User: A lone histidine sits just before the two glycines that end ubiquitin-related modifier 1 from Kluyveromyces lactis. How does this antibody Fv meet that tail?

Target: MVRVIIEFLGGLDVIVKKQRQYKVDVQLDGKDEINVGDLIQWIVDNLIEHEGDVNVFLENDSIRPGILTLINDTDWELEGEKEYVLEDGDVVSFTSTLHGG

Starting design: VH: QVELVQSGAEVKKPGESLKISCKGSGYNFTRAGVGWVRQAPGKGLEWMGIIVLHDGDIRYSPSFQGQVTISADKSISTAYLQWSSLKASDTAMYYCATSTISEEGIVYWGQGTLVTVSS VL: DIALTQPASVSGSPGQSITISCTGTSSDILSLDLVSWYQQHPGKAPKLMIYDGSNRPSGVSNRFSGSKSGNTASLTISGLQAEDEADYYCSSLVLSVEIRVFGGGTKLTVL

Computed backbone of the complex, before any changes:
């Protein structure tokens, strides 16, 4: 189990019950460590309200292009992307950069 | 302090190529997108497309797919809109605009580039 | 077919309230939660007045408010002033295909 803060910015909150921030405990059977890839699947399974909205978040089983993903304000590219092992109190944010312009 | 500065007005003939620019400053250019909007004389706003700078993803309105090319050069914080062969119907004001830069949803617009295509 | 329909023009007298509508032709209801409203004075770039349906950017008067009901978003301007005379555009991100559309625009005249 890991306790994390999830943020949905740039209009993405509309696919997760119009809530911008979630403080959640993530636990998966048979796993001692929870990585960002596991969190992404957890979000799809637990937070995305309508199955048709999954393709706003994912493309080809990965975060959809145009979504900026930060781990503790650092671009997830620098932290190992899906393989980053989450720690208690981590903040993972997903921002759609298509919003606005 | 956020600013988008567009290249100057252009007068062109049908069939000529053109590349116009939009330079951003005062924000992290790679953490936002740059969209392009057309406004023909006396007409409304038309969304053309956007480039997302952190991964290079480009989205076009169906009306503009294959008609223009959107690109960017991150090293100089500049986005581009480009035609390979201009038509008289391309005569319009062209604006660039940022995607949302902050949690407050603020969007910034360039000053516009007037493109005139006539014989 | 993805379009936003606005009235071509609306008018009001100083001090009145007016409402500009923006009706979607798509069944994508989530697009109305992402409606933005822009004000454009002649010869100037558009200015963001409302984003995400009802939020005002810093520096925008509280006389401007946004709302939605069903497949229609609305911009309401209370205490109408002469400087409110401009063109107004709604815009939405269509989440299902991730493109943005603008409404056709509404000319507001202040008598």
């Amino acid at each position: 189990m890991v306790r994390v803060i999830i943020e949905f910015l740039g209009g993405l909150d509309v696919i997760v019950k119009k809530q911008r921030q979630y403080k959640v405990d993530v636990q998966l059977d048979g796993k001692d460590e929870i990585n960002v890839g596991d969190l992404i699947q957890w979000i799809v399974d637990n937070l995305i309200e309508h199955e048709g909205d999954v393709n706003v978040f994912l493309e080809n089983d990965s975060i959809r292009p145009g979504i900026l993903t930060l781990i503790n304000d650092t671009d997830w590219e620098l932290e190992g992307e899906k393989e980053y092992v989450l720690e208690d109190g981590d903040v993972v944010s997903f921002t759609s950069t298509l919003h606005g312009g | 302090q956020v600013e988008l500065v567009q290249s100057g007005a252009e007068v062109k003939k049908p069939g000529e190529s053109l590349k116009i620019s939009c330079k951003g400053s005062g924000y992290n250019f790679t953490r936002a997108g740059v969209g392009w909007v057309r406004q023909a004389p006396g007409k409304g706003l038309e969304w053309m497309g956007i480039i997302v700078l952190h991964d290079g993803d480009i989205r076009y309105s169906p009306s503009f797919q294959g008609q223009v090319t959107i690109s960017a050069d991150k090293s100089i914080s500049t986005a581009y809109l480009q035609w390979s062969s201009l038509k008289a119907s391309d005569t319009a004001m062209y604006y660039c605009a940022t995607s949302t830069i902050s949690e407050e949803g603020i969007v910034y617009w360039g000053q516009g580039t007037l493109v005139t295509v006539s014989s | 077919d993805i379009a936003l329909t606005q009235p071509a023009s609306v008018s009001g007298s100083p001090g009145q309230s007016i409402t500009i509508s923006c009706t979607g032709t798509s069944s994508d209801i989530l697009s109305l939660d992402l409606v933005s409203w822009y004000q454009q004075h002649p010869g100037k770039a558009p200015k963001l007045m409302i984003y995400d349906g009802s939020n005002r950017p810093s520096g925008v008067s509280n006389r401007f408010s946004g709302s939605k009901s069903g497949n229609t978003a609305s911009l309401t301007i209370s205490g109408l002033q002469a400087e409110d005379e401009a063109d107004y555009y709604c815009s939405s991100l269509v989440l299902s295909v991730e493109i943005r559309v603008f409404g056709g625009g509404t000319k507001l005249t202040v008598l």

Expert: The modelled tail reaches between VH and VL, while the antibody loops cover the neighboring surface. All structures and outcomes here are computed, and none is confirmed by experiment. Numbering runs sequentially along each chain, and each mutant is compared with the baseline, the best design so far.

User: What happens with serine in place of VH Ala32, asparagine in place of VH Gly105 and phenylalanine in place of VL Leu32?

Expert: The original residues, in CDR-H1, CDR-H3 and CDR-L1, have no consistent target contact. The mutant is predicted to bind better and becomes the baseline. VH Ser32 grazes target Thr97, VH Asn105 brushes target Gly10, Gly11, Arg20 and His99, and VL Phe32 finds no lasting partner. VH Gly35 gains a backbone hydrogen bond to target Gly100. The tail may sit better, but no single mutation can take the credit.

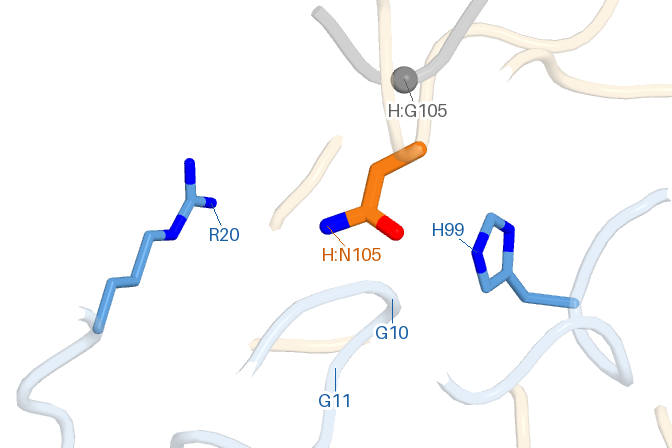
Asparagine in place of VH Gly105 near target Gly10, Gly11, Arg20 and His99, with the old residue gray, the new orange and the target blue. In every panel, a dashed line is a polar contact in that particular model; a bond that most other predictions lack is treated as absent in the text.

User: And serine in place of VL Arg100?

Expert: This CDR-L3 arginine hydrogen-bonds to the backbone of target His99 and rests against Gly101. Predicted binding is slightly weaker, so the baseline stands. Serine only skims target Leu98 and Gly100, probably giving the tail less support in this setting.

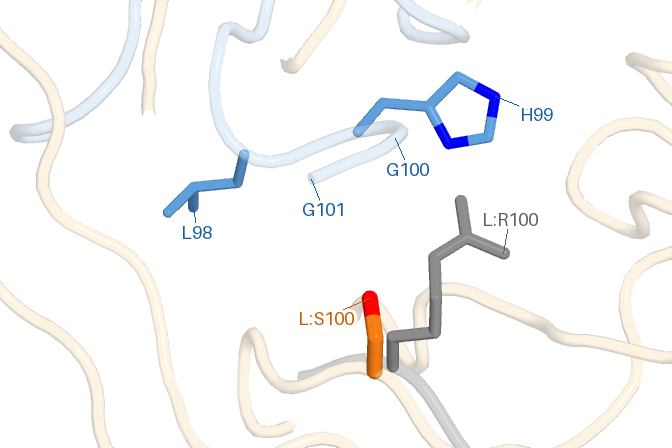
Serine in place of VL Arg100, beside target Leu98 through Gly101.

User: What about threonine in place of Arg31, asparagine in place of Gly33 and leucine in place of Val107, all in VH?

Expert: Arg31, in CDR-H1, lies across target Leu68 and Leu70 and holds Asp73 by a salt bridge and a hydrogen bond to its backbone. VH Gly33 and Val107 lightly touch the tail. This mutant scores far below the baseline. It cannot be placed reliably on the target, so contacts cannot show which mutation is responsible.

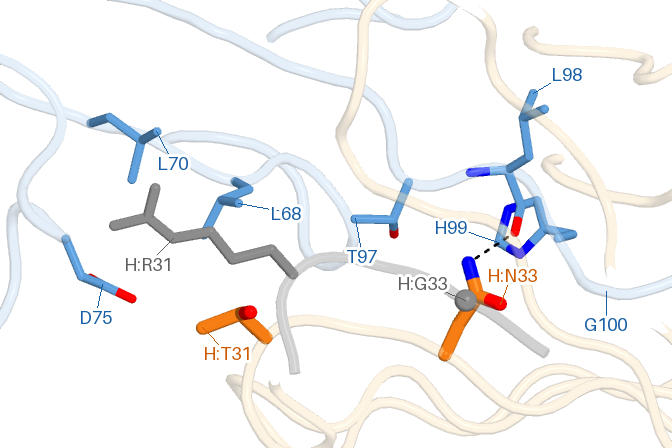
Threonine in place of VH Arg31 and asparagine in place of VH Gly33, with target Leu68, Leu70 and Thr97 through Gly100.

User: How does glutamate in place of VH Ser99 fare?

Expert: The serine, in CDR-H3, grazes target His99 and Gly100. Predicted binding is essentially unchanged, and serine stays. Glutamate leans on target His99, but contacts elsewhere with Leu98 and Gly100 lapse, so gains and losses may cancel.

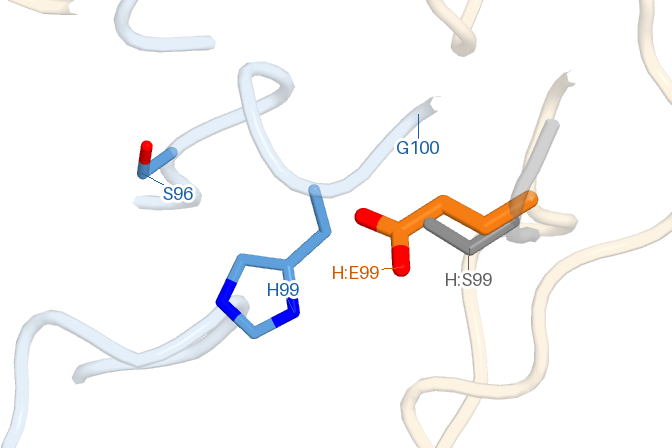
Glutamate in place of VH Ser99, near target Ser96, His99 and Gly100.

User: Tyrosine in place of VH His54?

Expert: This CDR-H2 histidine hydrogen-bonds to the backbone of target Ile67 and touches Leu68. The mutant is predicted to bind far worse and is dropped. Tyrosine meets target Leu68 and Asp75 but lacks the hydrogen bond, suggesting that the smaller ring places a polar atom where tyrosine cannot.

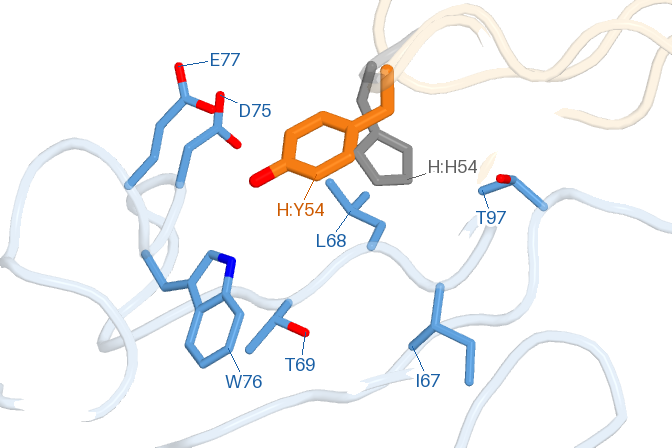
Tyrosine in place of VH His54, near target Ile67, Leu68 and Asp75.

User: Suppose that tyrosine comes with lysine in place of VH Arg31 and glutamate in place of VH Ser99.

Expert: In the baseline, the histidine engages target Ile67 and Leu68, the arginine Leu68, Leu70 and Asp73, and the serine brushes the tail. Predicted binding is much weaker, and no dependable placement emerges. Tyrosine alone is costly enough to be a plausible cause, so lysine's own effect is unknown.

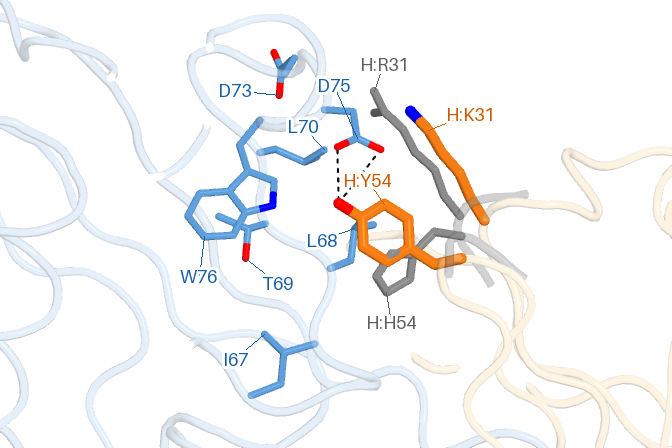
Tyrosine in place of VH His54 and lysine in place of VH Arg31, with target Ile67, Leu68, Leu70 and Asp73.

User: What does histidine in place of VH Arg31 do alone?

Expert: Arginine spans the target's leucine pair and Asp73. The mutant scores far below the baseline, so arginine remains. Histidine still covers target Leu68 and Leu70 but loses the polar bonds to Asp73. Packing alone seems insufficient here without arginine's reach and positive charge.

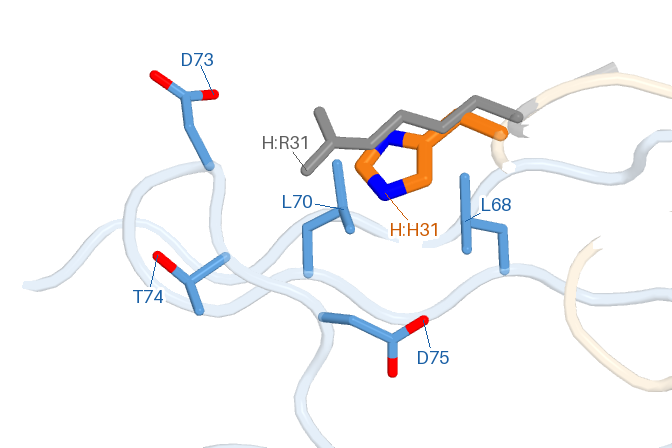
Histidine in place of VH Arg31, beside target Leu68, Leu70, Asp73 and Asp75.

User: And valine in place of VH Glu104?

Expert: This CDR-H3 glutamate has only glancing contact with target Arg20. The mutant is predicted to bind worse and is set aside. Valine settles against target Gly10, while the salt bridge from VL Asp33 to target Lys18 disappears. An acidic side chain probably suits this basic patch better.

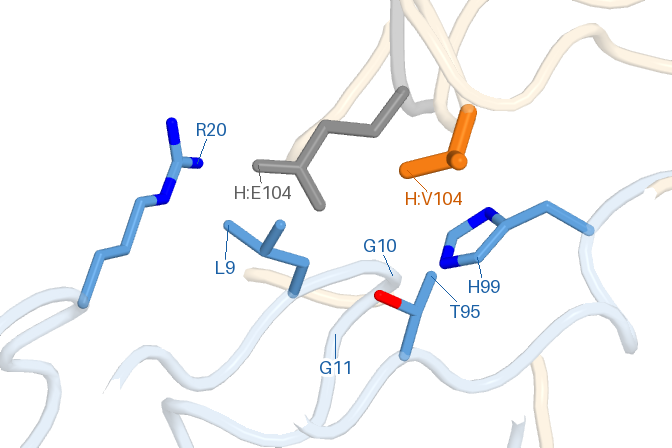
Valine in place of VH Glu104, near target Leu9, Gly10 and Arg20.

User: What about valine in place of VH Asp57?

Expert: The aspartate, in CDR-H2, sits against target Pro65. Predicted binding is stronger, making this the new baseline. Valine touches both Pro65 and Gly66 of the target. A nonpolar side chain likely suits the proline ring and avoids the cost of stripping water from a charge.

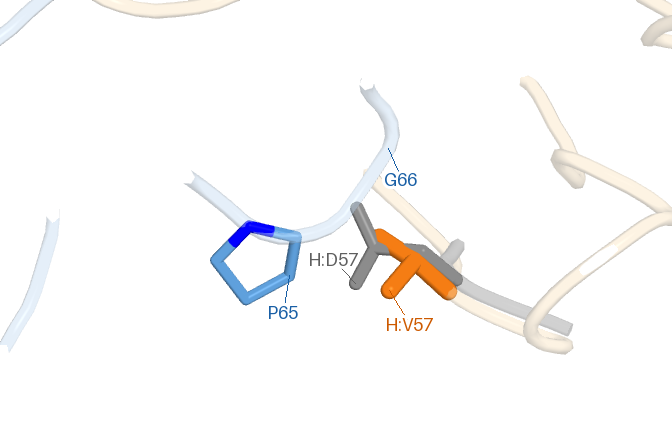
Valine in place of VH Asp57, beside target Pro65 and Gly66.

User: Phenylalanine in place of VH Val52?

Expert: This valine, in the same loop, contacts target Gly66. The mutant scores above the baseline and replaces it. The ring spreads across target Pro65, Gly66, Thr97 and Leu98, apparently filling space between that loop and the base of the tail. VH His54 also gains a hydrogen bond to the backbone of target Pro65.

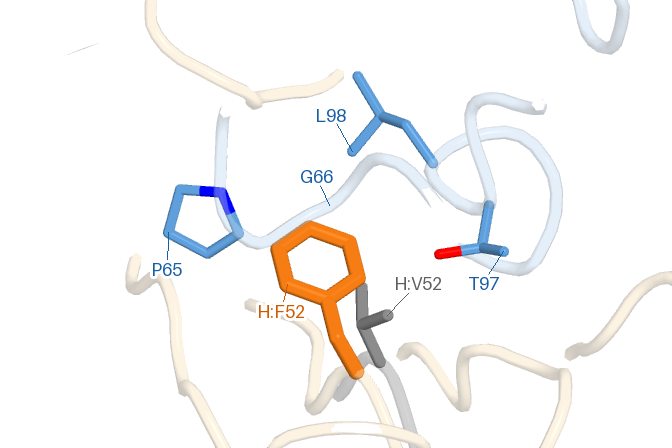
Phenylalanine in place of VH Val52, among target Pro65, Gly66, Thr97 and Leu98.

User: How about threonine in place of VH Asn28?

Expert: The asparagine, in CDR-H1, has no regular target partner. The mutant scores about level with the baseline and is not carried forward. Threonine has no such partner either, which probably explains the result despite some contact shifts elsewhere.

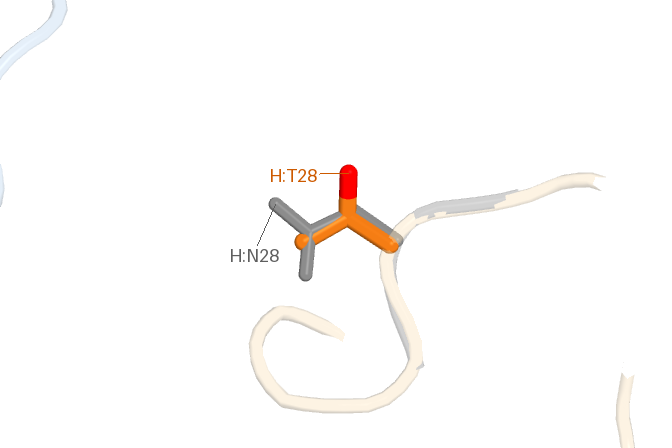
Threonine in place of VH Asn28, with no target residue near enough to show.

User: What follows from leucine in place of VH Thr98, glutamate in place of VL Ser96 and tyrosine in place of VL Val97?

Expert: The CDR-H3 threonine skims target Gly100. In CDR-L3, the serine's backbone hydrogen-bonds to target Arg64, which the valine brushes. Predicted binding is far weaker, so the baseline holds. Leucine grazes the terminal glycines, glutamate only brushes target Val56 and Arg64, and tyrosine makes no consistent contact. The lost hydrogen bond may matter, but the mutations' effects cannot be separated.

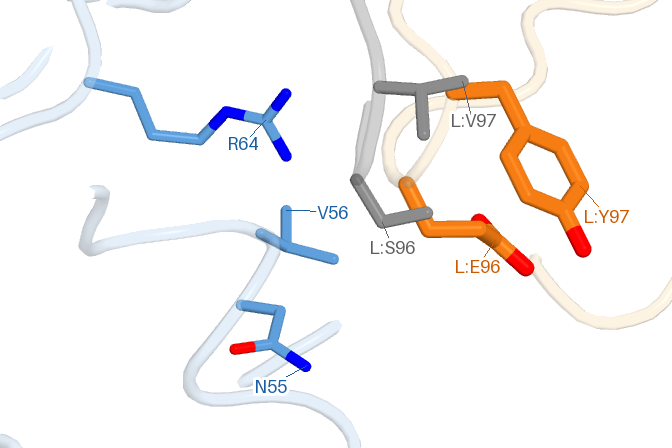
Glutamate in place of VL Ser96 and tyrosine in place of VL Val97, near target Asn55, Val56 and Arg64.

User: And threonine in place of VH Ser99?

Expert: Serine now rests on target His99 and hydrogen-bonds to the backbone of Gly100. The mutant is predicted to bind worse, so serine is kept. Threonine bonds to the backbone of target His99 instead, and VH Glu104 loses its packing against target Leu9 and Gly10. Since the larger glutamate is tolerated in an earlier baseline, branching near the backbone is a likelier problem than size.

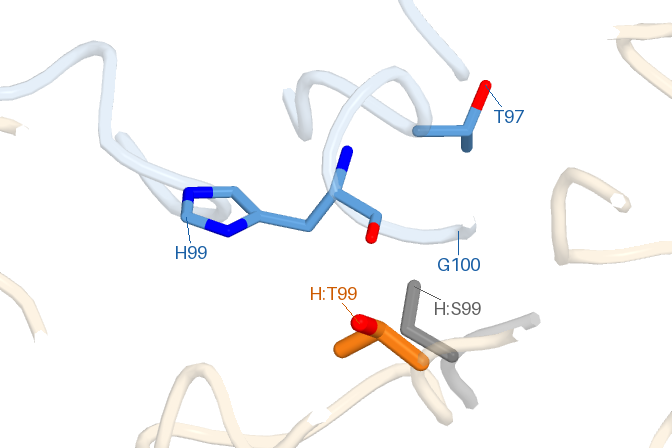
Threonine in place of VH Ser99, beside target Thr97, His99 and Gly100.

User: What does serine in place of VL Arg100 do on this baseline?

Expert: Here arginine hydrogen-bonds to the backbone of target His99 and Gly101 and presses against the latter. The mutant scores above the baseline and is adopted. Serine touches the tail only lightly, but VH Gly33 gains a hydrogen bond to target His99, VH Ile50 meets that histidine, and VH Val37 meets target Gly101. The freed room may let the tail settle against VH. Given the slight loss from this mutation earlier, its benefit seems to depend on the altered CDR-H2.

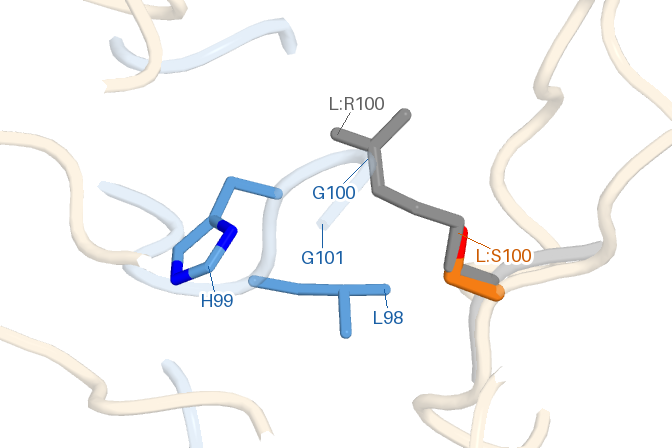
Serine in place of VL Arg100, with target Leu98, His99, Gly100 and Gly101.

User: Which design is best overall?

Expert: That last mutant, which is predicted to bind far better than the start and has a confidently modelled interface. It carries VH Ser32, Phe52, Val57 and Asn105, with VL Phe32 and Ser100.

Final design: VH: QVELVQSGAEVKKPGESLKISCKGSGYNFTRSGVGWVRQAPGKGLEWMGIIFLHDGVIRYSPSFQGQVTISADKSISTAYLQWSSLKASDTAMYYCATSTISEENIVYWGQGTLVTVSS VL: DIALTQPASVSGSPGQSITISCTGTSSDILSFDLVSWYQQHPGKAPKLMIYDGSNRPSGVSNRFSGSKSGNTASLTISGLQAEDEADYYCSSLVLSVEISVFGGGTKLTVL

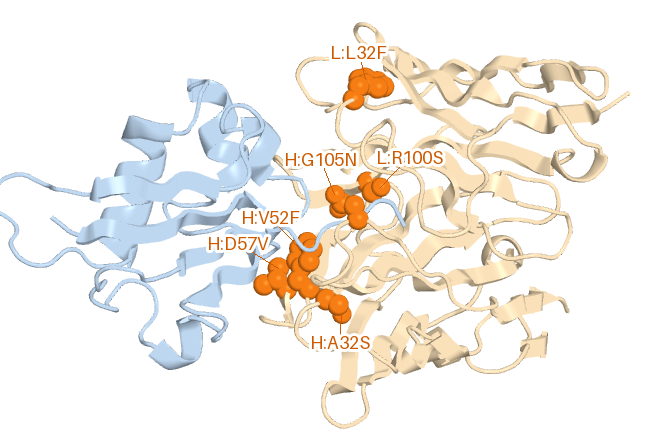
The whole final complex, with the target pale blue, the binder pale orange and side chains that differ from the start as orange spheres.

User: What does this target want from a binder?

Expert: The predictions favor arginine at VH 31, crossing target Leu68 and Leu70 to reach an aspartate, and histidine at VH 54, bonding to the target backbone. Around target Pro65, they prefer an aromatic ring at VH 52 and a small nonpolar side chain at VH 57. Glutamate suits VH 104, near target Arg20. Beside the tail, they favor serine at VH 99 and, once those CDR-H2 residues are present, serine at VL 100. They argue against histidine at VH 31, tyrosine at VH 54, threonine at VH 99 and valine at VH 104, and against judging a mutation near the tail in only one background.